How does a small protein grip a surface that is part grease and part charge? The target, a DUF306 domain-containing protein from Jiangella, presents leucines and a stretch of strand beside a helix bearing both acidic and basic side chains. All structures and outcomes here are computed, not measured.

Target sequence: MPIISRALTAAGLSTVLLLASCVDGTGRDVEYGLSVVPDLGDLDGRTLAADRIVDPDRDIVPGSRITMSFTTDSVSVDAGCNTLRGRASIDDHELVLDQLASTLQACDDALEEQDRWLTSFLTSRPRFDRTDDDFHLSRDDTEIHLILEDD

Starting binder: QKRRAEFIVMRDDKYYPRLEPIAGLNLTEEEEEEIQELFEEVREENDDDDDPAELFVNLADAVKKKVRELRQ

Predicted complex (target, then binder):
Amino acid sequence: MPIISRALTAAGLSTVLLLASCVDGTGRDVEYGLSVVPDLGDLDGRTLAADRIVDPDRDIVPGSRITMSFTTDSVSVDAGCNTLRGRASIDDHELVLDQLASTLQACDDALEEQDRWLTSFLTSRPRFDRTDDDFHLSRDDTEIHLILEDD
Amino acid sequence: QKRRAEFIVMRDDKYYPRLEPIAGLNLTEEEEEEIQELFEEVREENDDDDDPAELFVNLADAVKKKVRELRQ
């Protein structure tokens, strides 16, 4: 919504262009989508794969893979070494995990540190945003960028 | 070998972490007692009334390290 341009328009016109999903086509043809709160029900049965971590001191351990799989009310996270599972919900734009469980596999030190850091980050109630098939979890100066996996 | 143990972080109003039975690790009764004692020690050492998620992370980390030591 080019809010500035709409300062001059009648309110009635603004609604059509809000459907960046095209809507009806539109979007206005601004082809990048708006960031929205993900609906966990839309992610049911789907898997997000992390493609990068934005943090001064961290990156995805080379050769490892971080994924998050959701249902309407739960999550399973493969952290590279262990799996974290729990209930999941969205509260005020934040991902909230509860009743968490973790497996106890032993791995190399780098993978165990990723496992621990990821568990800490995900339980910090990070903000969860979606634009098309791109997802972001963020808190403070840290972000995890994830992409919806192909079917 | 697939090994599994689970914890439950208490919700904001009913936090009660516990260690579920550790299936598939073939731990002896003595080893399970060592892990349980470590779990209790870490819980008591973490004065974290305002951050139950940090308690979960610290408990999970401590137990994972202990299991790694026992399985070497």

The binder meets this site mainly through its first strand and second helix. Each variant carries substitutions in the binder and is compared with the baseline, the best design so far.

Could E6R/F56Y cost the binder some of its grip?

Result: Yes, the predicted grip loosens, and no reliable pose emerges. Arg6 puts a like charge where Glu6 pairs with target Arg85. Tyr56 brings a hydroxyl to where Phe56 rests against target Leu84, Leu100, Ala101 and Thr119. Either could be responsible.

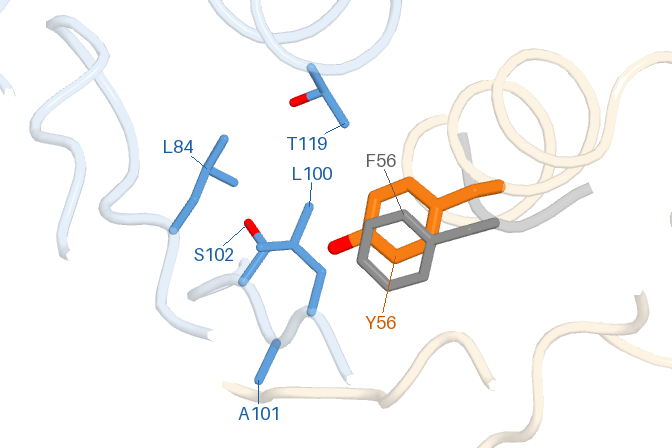
F56Y beside target Leu84, Leu100 and Thr119, with the old side chain gray, the new one orange and target residues blue. Here and below, any dashes link polar atoms that lie close in one sampled model; the description keeps to bonds found in a majority of the models.

Should A53V/K64I bind worse than the baseline?

Result: Yes, it is predicted to, and its placement is uncertain. Ala53 touches target Thr123, while Lys64 hydrogen-bonds to target Ser102 and pairs with Asp115. Isoleucine cannot make those polar links, but the contacts do not settle the cause.

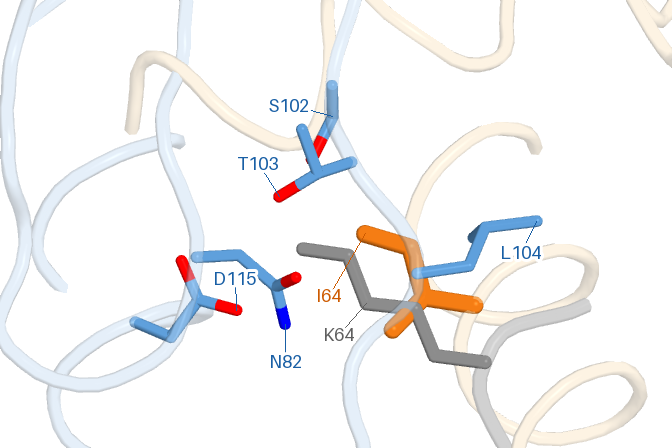
K64I laid onto the earlier pose, near target Ser102, Leu104 and Asp115.

Does M10Y/R11L push affinity up or down?

Result: Up, by prediction, and this becomes the baseline. Tyr10 rests on target Ala101, where Met10 had no lasting contact. Leu11 replaces a glancing arginine, meeting target Leu100 through packing and a backbone hydrogen bond. The pose shifts: binder Phe7 and Val9 form backbone bonds with target Leu104 and Ser102, respectively. This strand pairing apparently outweighs losing the Glu6 salt bridge and Lys64 hydrogen bond.

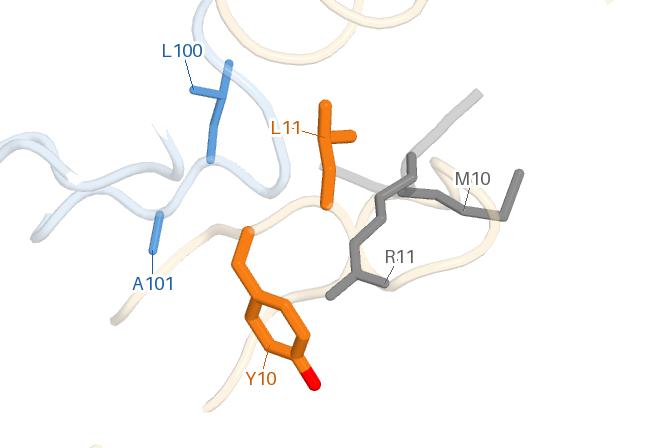
R11L and M10Y by target Leu100 and Ala101, with the old binder laid onto the new pose.

Could Y10F/R68M weaken the binder's hold?

Result: Yes, the modelled hold weakens. Met68 touches target Ala106 but cannot replace arginine's salt bridges to Asp109 and Glu112. Position 10 moves from target Ala101 to Gln99 and Leu100, and the backbone bonds of binder Phe7 and Val9 disappear. Both losses may matter.

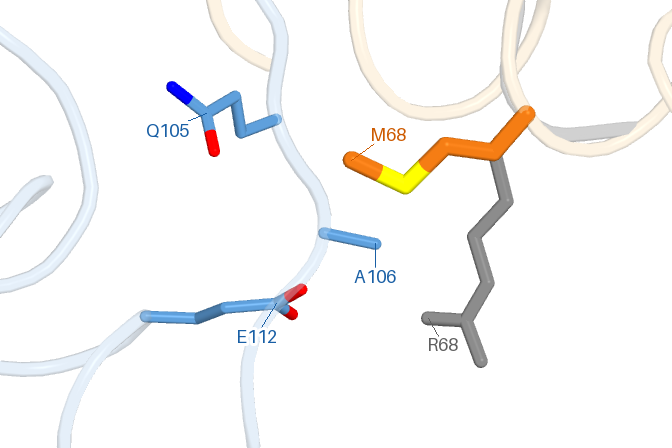
R68M near target Ala106 and Glu112, with the old binder laid onto the new pose.

Would V9D/Y15F bind less well than the baseline?

Result: Yes, far less well in the prediction, with no dependable pose. Asp9 puts a charge where valine lies against target Ser102 and Leu104, probably a costly burial. Phe15 also lacks the hydroxyl that lets Tyr15 bond to target Asp98.

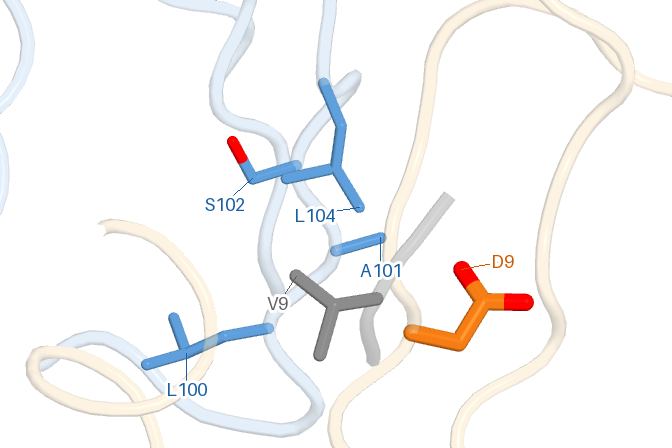
V9D laid onto the earlier pose, by target Ser102 and Leu104.

Which way does Y10K/L19F move affinity?

Result: Down, as computed. Lys10 only grazes target Leu100, giving up tyrosine's contact with Ala101, and Phe19 loses leucine's faint contact with target Leu104. The binder shifts, trading the backbone bonds of Phe7 and Val9 for one from Ala5 to target Leu104. Even with the Lys64 hydrogen bond restored, this seems a poorer alignment.

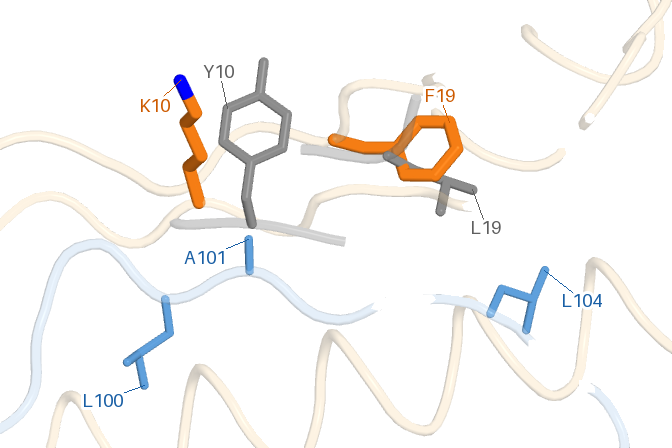
Y10K and L19F with target Leu100, Ala101 and Leu104.

Could A53S/K64Y loosen the grip?

Result: Yes, the predicted grip loosens sharply, leaving no trustworthy pose. Ser53 adds polarity near target Thr123. Tyr64 replaces a flexible chain, which lies on target Leu104 and pairs with Asp115, with a broad ring that may not fit.

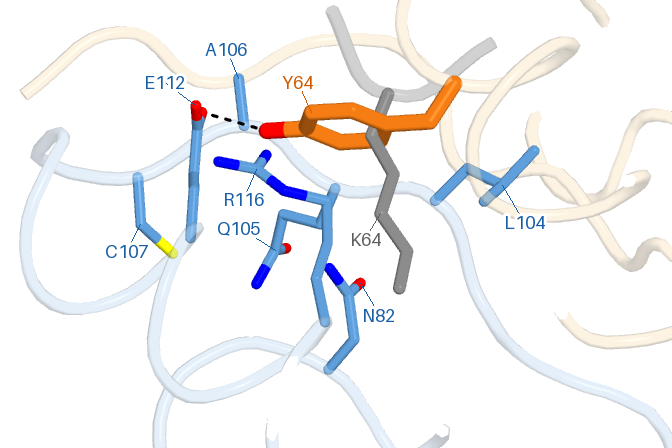
K64Y among target Asn82, Leu104, Glu112 and Arg116.

Should R4Y/F56Y bind worse than the baseline?

Result: Yes, far worse by prediction, with no settled placement. Binder Arg4 only brushes target Gln105, so suspicion falls on Tyr56, whose hydroxyl may again be unwelcome near target Leu84 and Leu100. Neither substitution is tested alone.

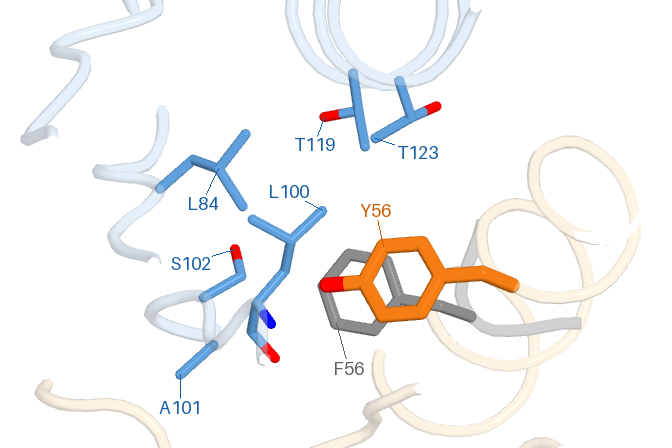
F56Y against target Leu84, Leu100, Ala101 and Thr119.

Does D61Q/R68K raise or lower affinity?

Result: It lowers the predicted affinity. Gln61 still touches target Arg116 but forfeits aspartate's salt bridge. Lys68 keeps the bridges to target Asp109 and Glu112, making the missing charge at 61 the likelier cause.

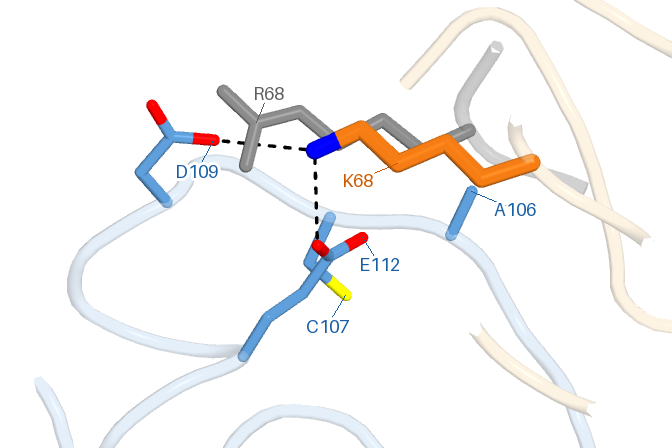
R68K with target Asp109 and Glu112.

Could F56M/K64I cost the binder some grip?

Result: Yes, a great deal in the model, which finds no reliable pose. Flexible methionine may fill the space by target Leu84 and Leu100 less well than the flat ring of Phe56. Ile64 also drops the salt bridge to target Asp115, so blame cannot be assigned here.

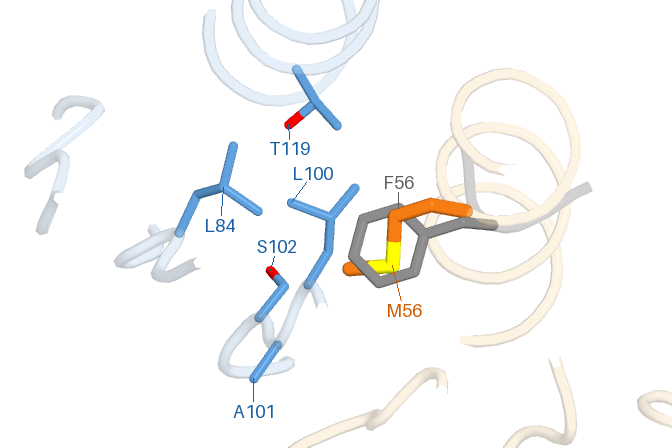
F56M beside target Leu84, Leu100 and Thr119.

Would A5L/L19A bind more weakly than the baseline?

Result: Yes, much more weakly as predicted, and the pose is uncertain. Leu5 may crowd target Thr103, where alanine sits. Leu19 scarcely reaches target Leu104, so shrinking it might instead undermine the binder's own fold. These modest contacts do not explain so large a drop.

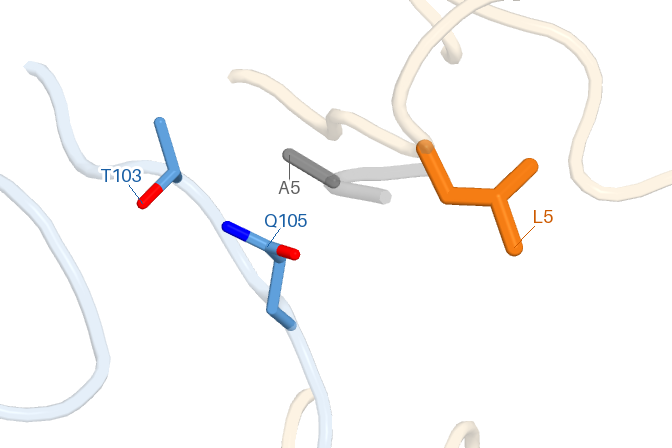
A5L near target Thr103 and Gln105.

Does V9I/K64I push affinity up or down?

Result: Far up, by prediction, giving a new baseline. Ile9 keeps valine's backbone bond to target Ser102 and its packing against Leu104, with an extra carbon. Ile64 gives up target Asp115 but spreads across Leu104, Gln105, Ala106 and Glu112. Closer nonpolar packing plausibly repays the lost charge pair. Since K64I also appears in weaker variants, its value seems to depend on the surrounding residues.

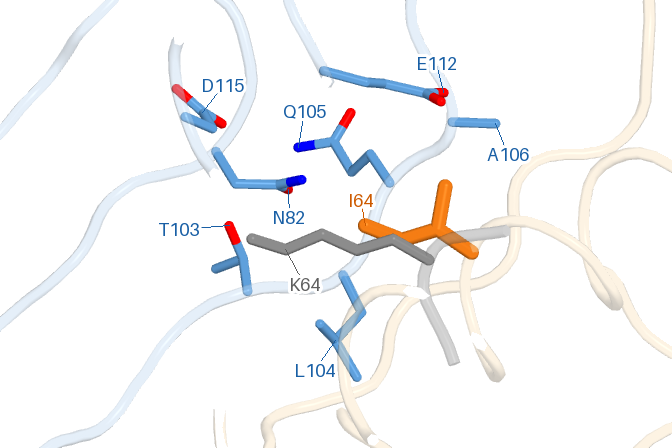
K64I with target Leu104, Gln105, Ala106, Glu112 and Asp115.

Could L11I/V57H weaken the hold?

Result: Yes, the computed hold weakens greatly. Ile11 keeps the backbone bond to target Leu100 but loses leucine's packing there. The larger, more polar His57 touches target Arg116 but not Thr119, and binder Phe56 slips off target Ala101. Side-chain shape appears to matter even where the backbone bond survives.

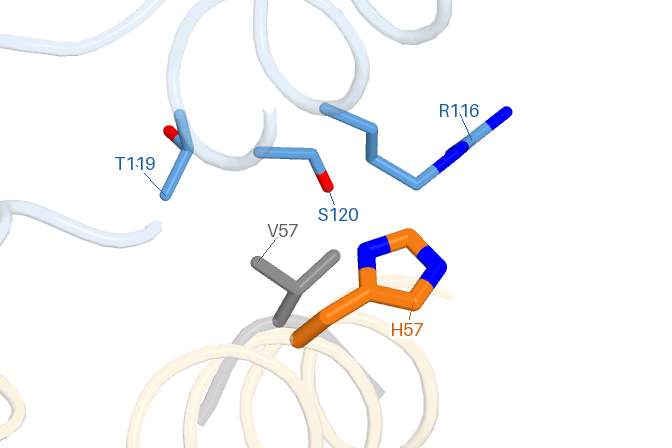
V57H by target Arg116, Thr119 and Ser120.

Should I9Y/Y15R bind worse than the baseline?

Result: Yes, it is expected to bind far worse, with no credible pose. Tyrosine is probably too bulky for the place Ile9 occupies against target Ser102 and Leu104. Arg15 replaces a tyrosine that only skims target Asp98 in this baseline, and its share is unclear.

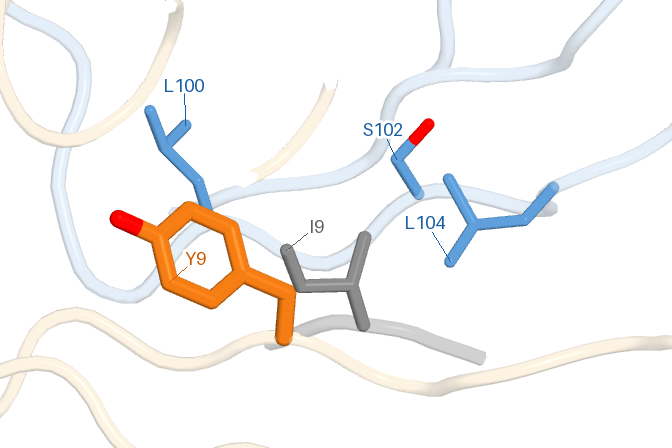
I9Y beside target Leu100, Ser102 and Leu104.

Which way does A53V/V67I move affinity?

Result: Up, in the prediction, and both substitutions are kept. Val53 retains alanine's contact with target Thr123 and also reaches Leu100, plausibly extending the nonpolar patch around binder Phe56. Ile67 only brushes target Leu104 and Ala106. The earlier A53V variant had a different partner substitution and baseline, so context probably matters here too.

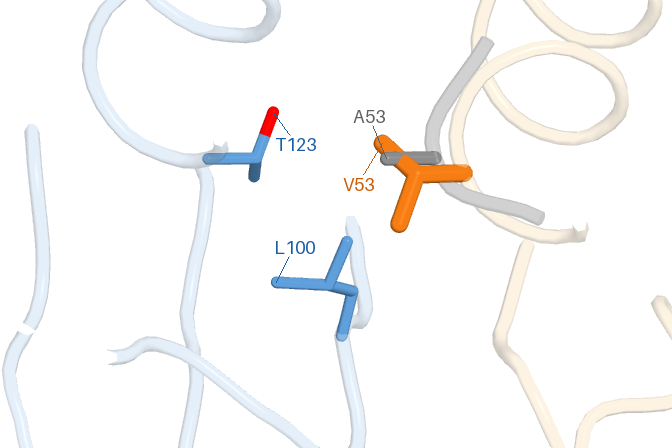
A53V with target Leu100 and Thr123.

Could F56Q/I64V loosen the grip?

Result: Yes, the predicted grip loosens severely. Gln56 hydrogen-bonds to the backbone of target Leu100 but loses the ring's broad packing, and binder Leu11 and Val53 both let go of Leu100. Val64 touches the same target residues as isoleucine, pointing to position 56 as the likelier cause.

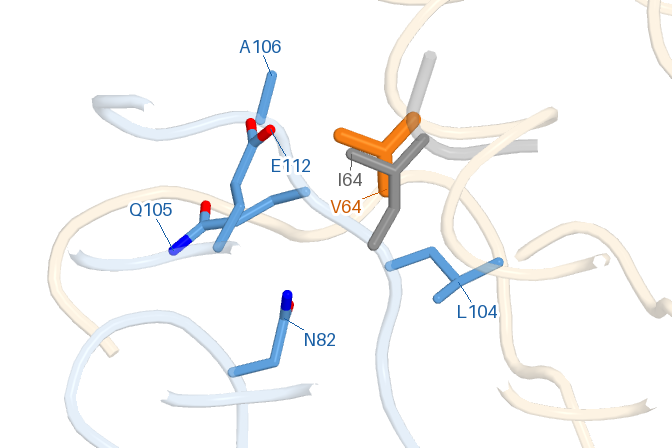
I64V with target Leu104, Gln105, Ala106 and Glu112.

The best design overall combines V9I/M10Y/R11L/A53V/K64I/V67I. It has a confidently modelled interface and is predicted to bind far better than the start.

Final binder: QKRRAEFIIYLDDKYYPRLEPIAGLNLTEEEEEEIQELFEEVREENDDDDDPVELFVNLADAVIKKIRELRQ

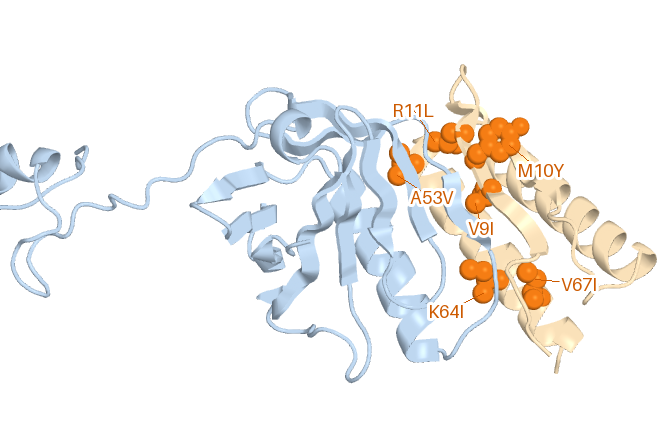
The final complex, with the target pale blue, the binder pale orange and side chains that differ from the start as orange spheres.

What does this target want from a binder? The predictions favor a strand whose backbone pairs with target Leu100, Ser102 and Leu104, through binder positions 6, 7, 9 and 11. Isoleucine at 9 and leucine at 11 add nonpolar packing, while Tyr10 covers target Ala101.

On the binder's helix, they favor phenylalanine at 56 against target Leu84 and Leu100, flanked by valines at 53 and 57, with isoleucine at 64 over target Leu104. Charge suits the rim, where binder Asp61 meets target Arg116 and binder Arg68 meets target Asp109 and Glu112.

Because substitutions come in pairs, the cautions are inferences: avoid replacing Phe56, putting charge or a large ring at 9, placing bulky rings at 57 or 64, neutralizing 61 or 68, or disturbing the strand pairing.